Nanobody mutations against a bacterial cold-shock protein

Target, a bacterial cold-shock protein: MQEGIVKFFNEEKGFGFIVPENGHDDIFVHVSGLISTDIRERDKVTFQTQSGKKGMNAVNVQKINVI

Starting nanobody (VHH): QVQLVESGGGLVQPGGSLRLSCAASGFISDDPIMGWYRQAPGKQRELVARFLPGGKRDYADSVKGRFTISGDNAKNTVYLQMNSLKPEDTAVYYCNAIEIFLEGEPGTESYWGQGTQVTVSS

Co-folded model of the target and the binder:
Amino acid sequence: MQEGIVKFFNEEKGFGFIVPENGHDDIFVHVSGLISTDIRERDKVTFQTQSGKKGMNAVNVQKINVI
Amino acid sequence: QVQLVESGGGLVQPGGSLRLSCAASGFISDDPIMGWYRQAPGKQRELVARFLPGGKRDYADSVKGRFTISGDNAKNTVYLQMNSLKPEDTAVYYCNAIEIFLEGEPGTESYWGQGTQVTVSS
């Protein structure tokens, strides 16, 4: 389980990118990988990575409450 | 086949300017995300500048106000105008393109150029 910040999420097309806390490259997220379906830029999230035929996707993406 | 062809690197004195170019071809998807990364010896590759959806541009803090990404996704050519260059900007600069696939199994394909050396030295 990793943490990151949502870089953007395009609601119309159903995809975005997450900036991982560990400093690695941004990770693609598709709407099908969301638990929290209302993520937006700057939201802090937890997620898992899943390797697929076309790169690595974030899955089980869930917002973390922020103060 | 996707190809990225970089040009414009070189040796320049501090305070100088360079313009990098990246010509891309062979994309299947529309509107690939394009940008520039750099890697100095012994360091992790880092983002320099990239386009984001909606006409936004994303810059590393260390280059804001000095570097400008430009170009047109429809022309598949991206430029990096680097002004006020510092020795700390010395690195291999890589063009990067990310194709986004949303139909079927969602995912991305990432493509990198071979890199062009930028050296800022007295």

The site centred on the target's strands, which presented an aromatic patch of Phe8, Phe15, Phe17, Phe28 and His30, bordered by charged residues including Lys7, Lys13, Asp26, Glu41 and Lys54. The nanobody covered the patch mainly with CDR3, helped by CDR1 and CDR2, and formed salt bridges around it. Residues are numbered sequentially along each chain, without an antibody numbering scheme. All structures and outcomes here were computed, and experiments might show something different.

Mutant 1. Changing the binder's Asp58 to Met and Phe101 to Trp was expected to weaken the complex greatly. Asp58 had formed a salt bridge with target Lys7, and Phe101 had rested against target Lys54. Methionine cannot replace that charge, a plausible cost, but the mutant had no reliable modelled position from which to judge either mutation.

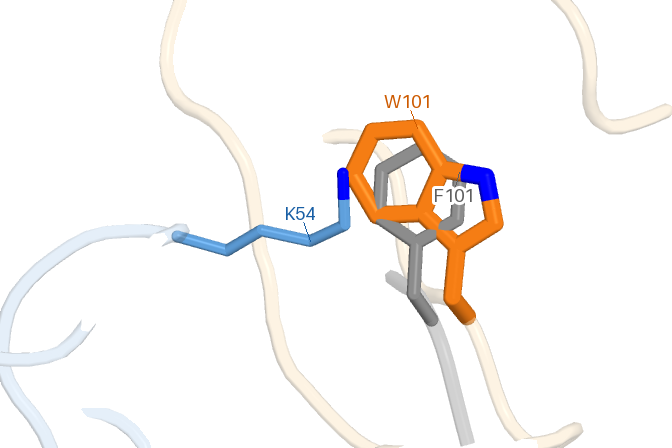
Phe101 to Trp beside target Lys54, overlaid on the earlier pose, with the old side chain gray, the new one orange and the target blue. Throughout, dashed lines are the polar contacts of just the one model drawn; only those that persist from model to model count as bonds in the text.

Mutant 2. Pro53 to Tyr, Asp58 to Tyr and Ile100 to Trp were predicted to reduce affinity sharply compared with the starting design. Pro53 had touched target Phe8, while Ile100 had lain across target Phe15, Phe17 and Phe28. The new binding geometry was uncertain. Large rings may have crowded the patch, and the acid facing target Lys7 was again missing.

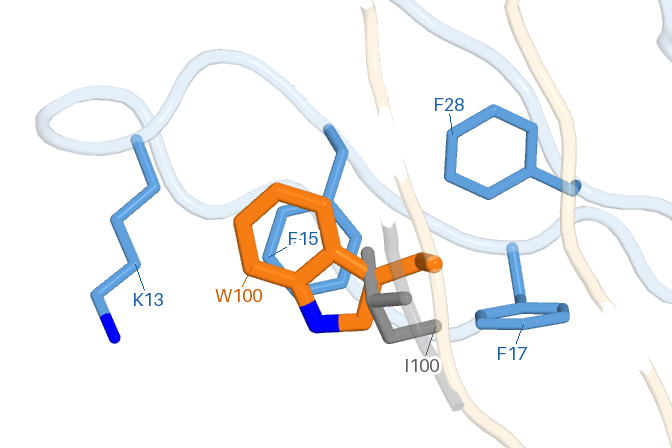
Ile100 to Trp, overlaid on the earlier pose near target Phe15, Phe17 and Phe28.

Mutant 3. With Ile33 to Met, Ile100 to Leu and Phe101 to Leu introduced, predicted binding became much weaker. Ile33 in CDR1 had contacted target Phe8 and Phe17. All three positions stayed hydrophobic, yet no convincing complex emerged, suggesting that shape mattered at one or more of them.

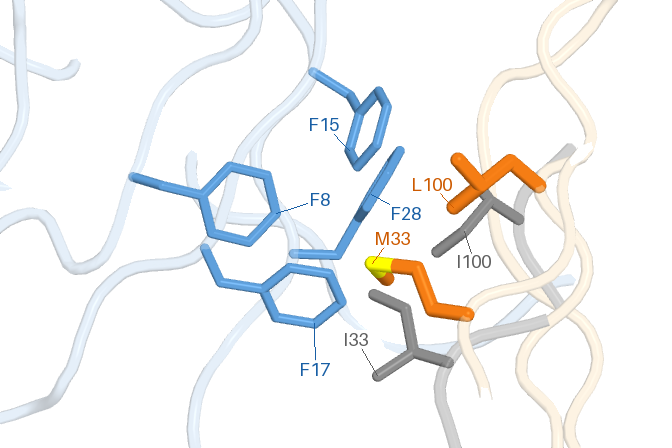
Ile33 to Met and Ile100 to Leu with target Phe8, Phe15, Phe17 and Phe28.

Mutant 4. Benchmarked against the starting design, Ile100 to Val with Gly107 to Pro ranked lower for predicted binding. Gly107 had only grazed target Phe28, Lys54 and Asn57. Valine offers the aromatic patch less surface and proline restricts the loop's backbone, but with the mutant's placement uncertain, both explanations remained tentative.

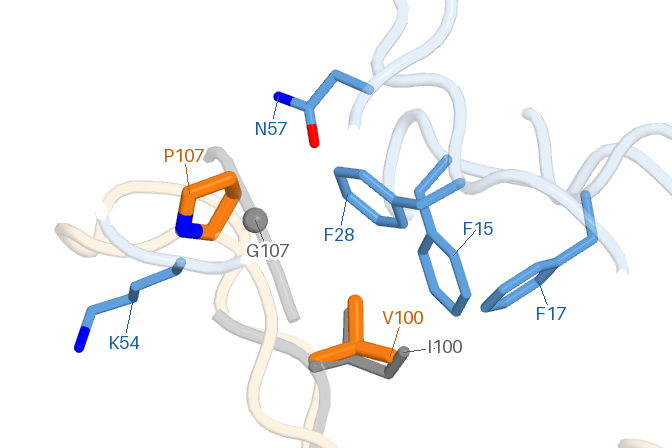
Ile100 to Val and Gly107 to Pro, overlaid on the earlier pose near target Phe15, Phe17, Phe28, Lys54 and Asn57.

Mutant 5. Phe101 to Leu, Leu102 to Val and Thr108 to Tyr seemed to hurt modelled binding badly. Leu102 had leaned on target Lys13 and Phe15. Thr108 had touched target Phe28 and shared a backbone-to-backbone hydrogen bond with target Lys54. Shrinking two side chains while enlarging another may have spoiled the fit of CDR3, though the new contacts could not be established.

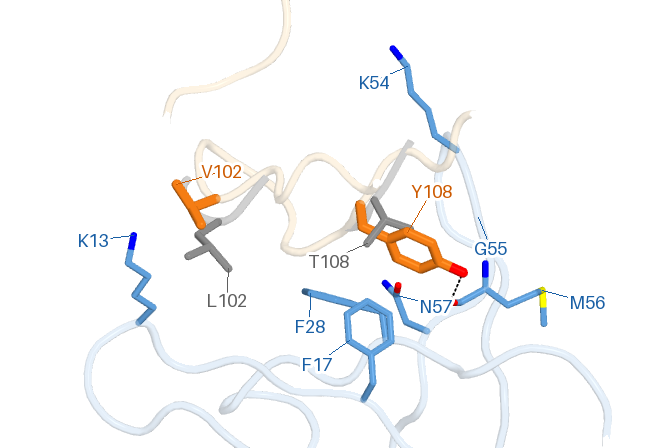
Thr108 to Tyr and Leu102 to Val near target Lys13, Phe17, Phe28 and Lys54.

Mutant 6. Gly107 to Phe with Thr108 to Trp was expected to weaken the complex. Both put bulky rings where small residues had run past target Phe28 and Lys54. Crowding near the backbone hydrogen bond was a possible cause, but there was no dependable structure to confirm it.

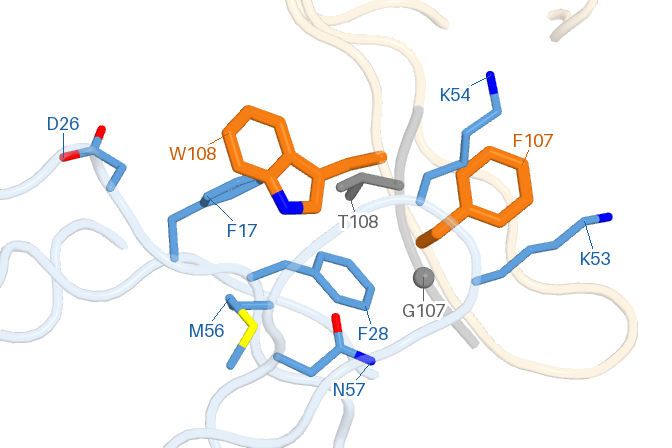
Thr108 to Trp and Gly107 to Phe near target Phe17, Phe28, Lys54 and Asn57.

Mutant 7. Ile28 to Thr and Glu103 to Asp were predicted to leave affinity about where it was. Neither binder position, in CDR1 and CDR3 respectively, kept a persistent contact with the target before or after, which fitted the result. The starting sequence remained the best design so far.

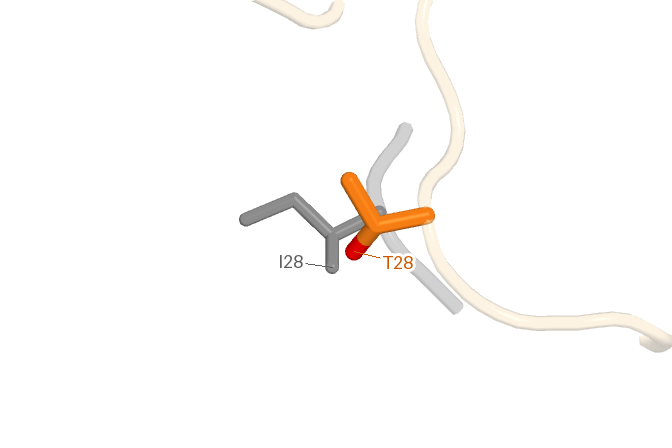
Ile28 to Thr, with no target residue close enough to draw.

Mutant 8. When Pro53 to Asp and Pro106 to Val were introduced, predicted binding improved, and both were carried forward. Asp53 in CDR2 kept the contact with target Phe8 and added packing and a hydrogen bond to target Asn10, whose amide suits a carboxylate partner. Val106 stayed on target His30 but, in this model, lacked proline's contact with target Phe28 and backbone hydrogen bond to target Asn57. Elsewhere, binder Leu102 reached target Phe28 and binder Ile98 left target Phe17. The new hydrogen bond may have helped, although neither mutation was tested alone.

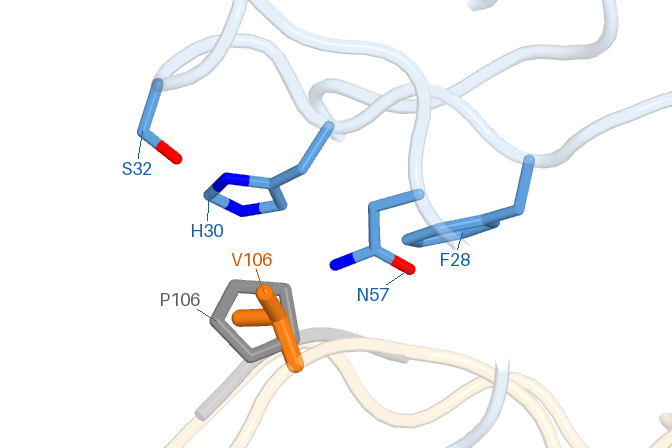
Pro106 to Val with target Phe28, His30, Ser32 and Asn57.

Mutant 9. Against the best design so far, Asp53 to Asn, Phe101 to Leu and Glu109 to Gln ranked far lower for predicted binding. Phe101 and Glu109 had both pressed against target Lys54, with Glu109 also forming a salt bridge. The mutant could not be placed reliably. Losing that charge pair, or altering the partner of target Asn10, could have contributed.

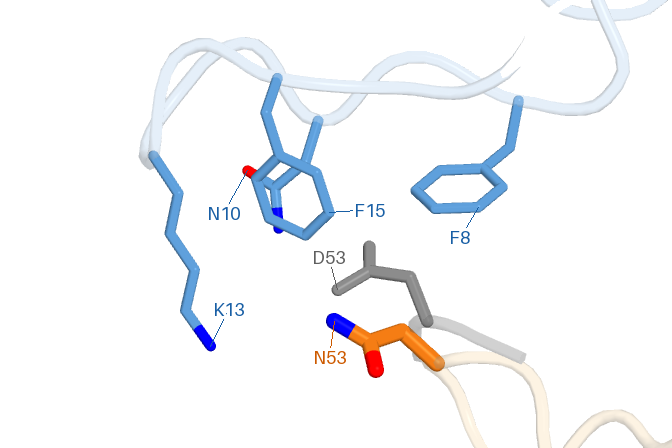
Asp53 to Asn, overlaid on the earlier pose near target Phe8, Asn10, Lys13 and Phe15.

Mutant 10. Val106 to Ser with Gly107 to Met appeared to damage computed binding severely, leaving the arrangement of the complex unclear. Serine removed a nonpolar partner for target His30, and methionine added bulk near target Phe28, Lys54 and Asn57. Every replacement of binder Gly107 had fared poorly, hinting that the loop needed glycine, though each came with another mutation.

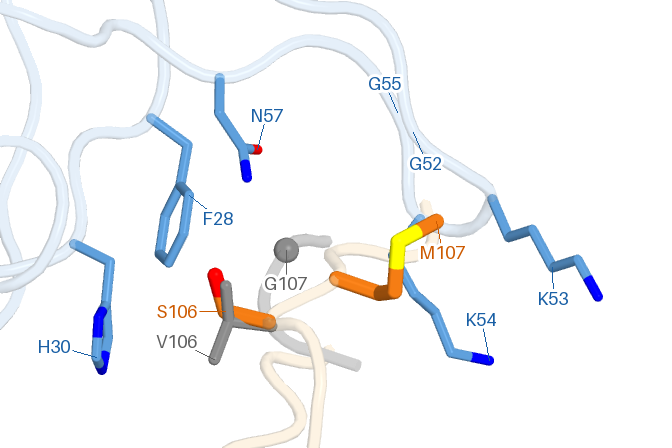
Val106 to Ser and Gly107 to Met, overlaid on the earlier pose near target Phe28, His30, Lys54 and Asn57.

Mutant 11. Arg50 to Gly and Thr108 to Glu were expected to weaken the complex. Glycine gave up the salt bridge to target Asp26, whereas Glu108 retained threonine's contacts and also reached target Phe17. Binder Asp58 lost its bridge to target Lys7, and binder Ile33 and Leu102 came away from target Phe17 and Phe28 respectively, suggesting a wider loosening.

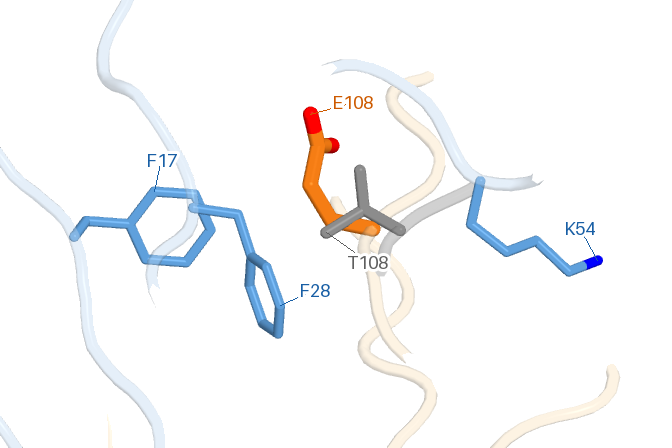
Thr108 to Glu with target Phe17, Phe28 and Lys54.

Mutant 12. Arg50 to Lys and Asp58 to Glu, compared with the best design so far, were predicted to enhance affinity, and both were kept. These CDR2 mutations preserved the salt bridges to target Asp26 and Lys7 respectively. However, Lys50 lay near the like charge of target Lys7, and binder Leu52 stopped touching that lysine. Altered reach may have suited the charge pairs, but the contacts did not clearly explain the gain.

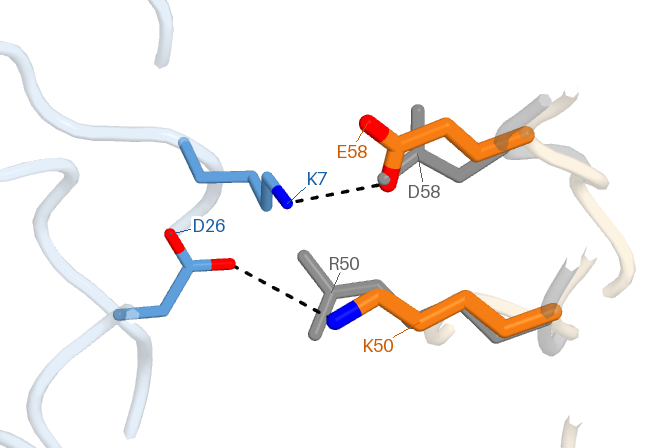
Arg50 to Lys and Asp58 to Glu with target Lys7 and Asp26.

Mutant 13. With Ile100 to Met and Leu102 to Gln in the binder, predicted binding weakened greatly. Ile100 had covered target Phe15, Phe17 and Phe28, with Leu102 also on Phe15. No trustworthy geometry resulted. A more flexible chain and a polar amide were probably a poorer match for those rings.

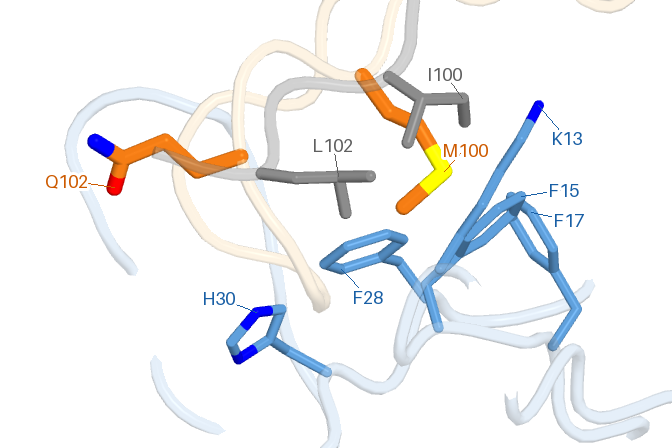
Leu102 to Gln and Ile100 to Met, overlaid on the earlier pose near target Phe15, Phe17 and Phe28.

Mutant 14. Pro32 to Asn, Ile33 to Phe and Glu103 to Asp ranked higher for predicted binding than the best design so far, and all were carried forward. Where Ile33 had touched target Phe17, Phe33 met target Phe8 and Phe15. Binder Asp31 also gained contact with target Lys13, and binder Val106 with target Phe28. Positions 32 and 103 made no lasting target contact before or after. Packing between aromatic rings was a plausible benefit, but removing proline could also have let CDR1 settle differently.

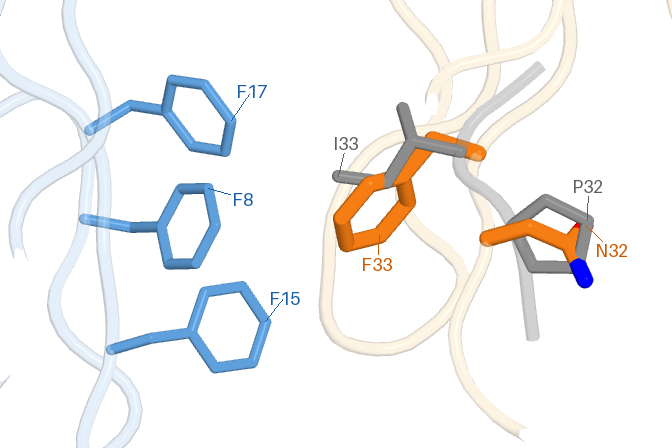
Ile33 to Phe and Pro32 to Asn with target Phe8, Phe15 and Phe17.

Mutant 15. Phe33 to Val with Glu109 to His seemed to hurt predicted binding heavily. Valine no longer reached target Phe8 and Phe15, and histidine lost both the packing and the salt bridge with target Lys54. Binder Asp31 also stopped packing against target Lys13. A new hydrogen bond from binder Glu105 to the backbone of target Lys53 apparently could not compensate.

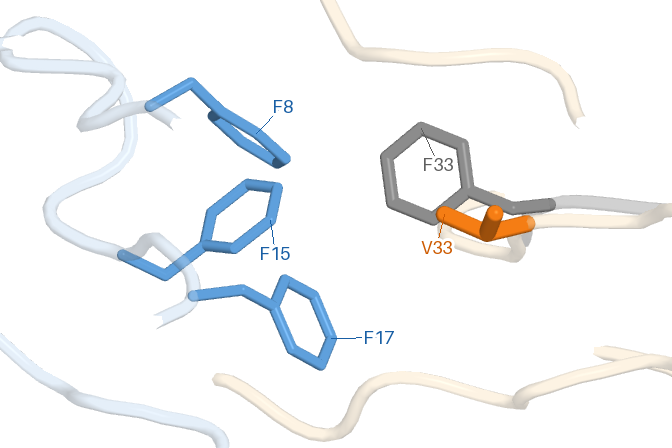
Phe33 to Val with target Phe8, Phe15 and Phe17.

Mutant 16. Ile100 to Val, Phe101 to Lys and Thr108 to Gln were expected to weaken the complex greatly. Val100 kept the same aromatic partners. Gln108 kept its backbone hydrogen bond but left target Phe17, which binder Ile98 now touched. Lys101 only brushed target Lys54, binder Glu109 no longer packed there, and binder Val106 lost a backbone hydrogen bond to target Asn57 that had reappeared in the best design so far. Repulsion between the lysines may have contributed.

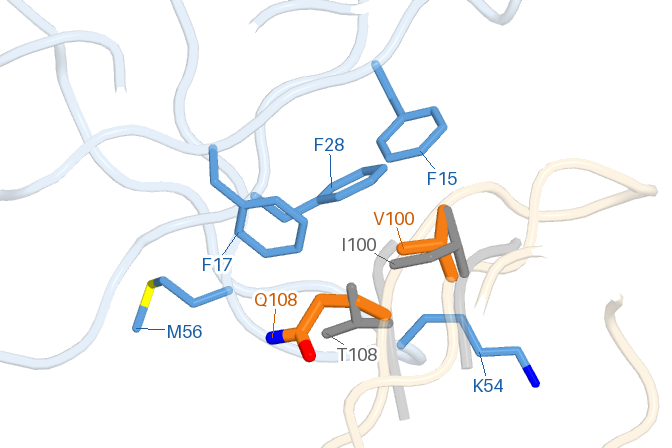
Thr108 to Gln and Ile100 to Val near target Phe15, Phe17, Phe28 and Lys54.

Mutant 17. Glu105 to Asp and Val106 to Pro were predicted to roughly preserve affinity and were not kept. Asp105 stayed against target Lys53 and added a salt bridge to it, while binder Glu109 lost its bridge to target Lys54, perhaps an even trade. Proline made the same contacts as valine, suggesting that either suited position 106.

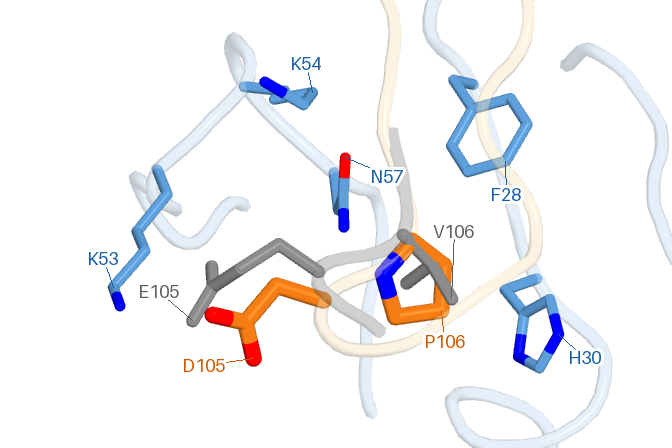
Val106 to Pro and Glu105 to Asp near target Phe28, His30, Lys53 and Asn57.

Mutant 18. Introducing Asp31 to Tyr and Leu102 to Met weakened predicted binding. Tyr31 touched target Lys13 and Phe15 but forfeited the salt bridge to that lysine, which paired with binder Asp53 instead. Met102 stayed on target Phe15 and exchanged target Phe28 for Gly14 and His30, while binder Val106 also left Phe28. The new contacts apparently did not repay those lost.

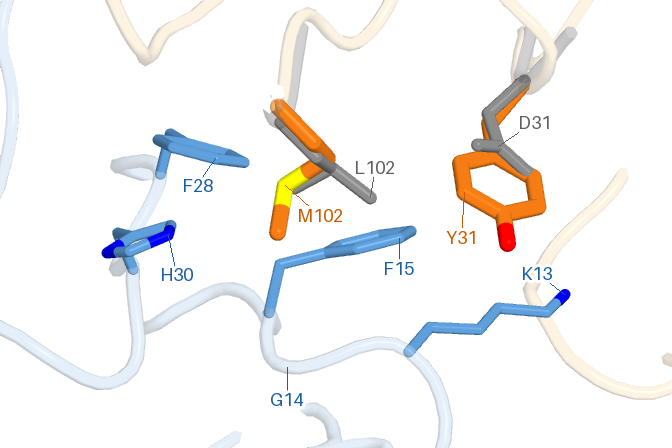
Leu102 to Met and Asp31 to Tyr near target Lys13, Phe15, Phe28 and His30.

Mutant 19. Benchmarked against the best design so far, Asp31 to Asn with Asp53 to Ser ranked far lower for predicted binding. Asn31 still touched target Lys13, with a hydrogen bond replacing the salt bridge. Ser53 kept the contact with target Phe8 and the hydrogen bond to target Asn10, but no longer packed against the latter. Since most contacts survived, the loss of negative charge near target Lys13 was a likely cause.

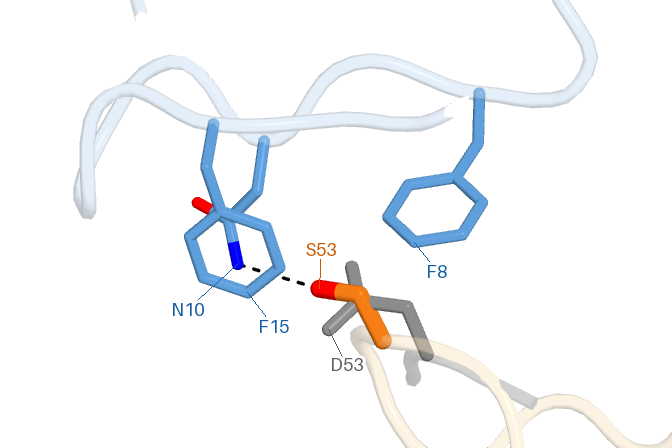
Asp53 to Ser with target Phe8, Asn10 and Phe15.

The best design overall was mutant 14, which combined Pro32 to Asn, Ile33 to Phe, Arg50 to Lys, Pro53 to Asp, Asp58 to Glu, Glu103 to Asp and Pro106 to Val. It ranked far above the start for predicted binding, and its interface was modelled with confidence.

Final nanobody: QVQLVESGGGLVQPGGSLRLSCAASGFISDDNFMGWYRQAPGKQRELVAKFLDGGKREYADSVKGRFTISGDNAKNTVYLQMNSLKPEDTAVYYCNAIEIFLDGEVGTESYWGQGTQVTVSS

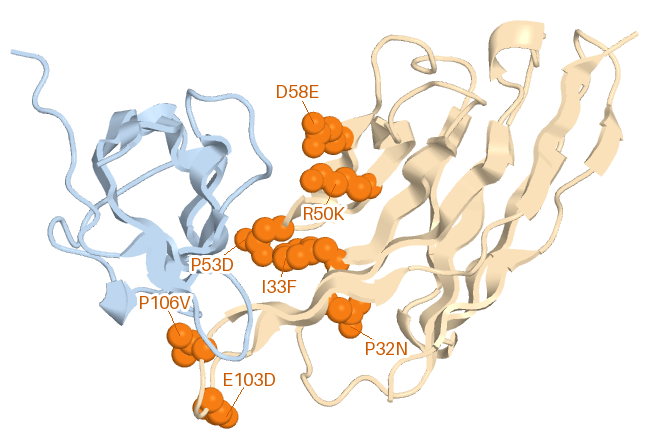
The whole final complex, with the target pale blue, the binder pale orange and side chains that differ from the start as orange spheres.

The predictions favored a closely fitted hydrophobic cover for the target's aromatic patch. On the binder, this meant an aromatic Phe33, aliphatic Ile100 and Leu102, and valine or proline at 106. Beside them, small Gly107 and Thr108 carried the loop past target Lys54, with Thr108 bonding to its backbone and Phe101 resting against it.

Around the patch, they favored acids facing the target's lysines: binder Asp31 with Lys13, Glu58 with Lys7 and Glu109 with Lys54, plus Asp53 with target Asn10. Binder Lys56 paired with target Glu41. Lysine was also favored at binder position 50, alongside Glu58, although its bridge to target Asp26 was absent from the final model. Because mutations always came in groups, these individual preferences remained inferences. The predictions disfavored mutants that removed the interface acids, put polar residues in place of the hydrophobic cover, resized Ile100 or Phe101, or added bulk at binder positions 107 and 108.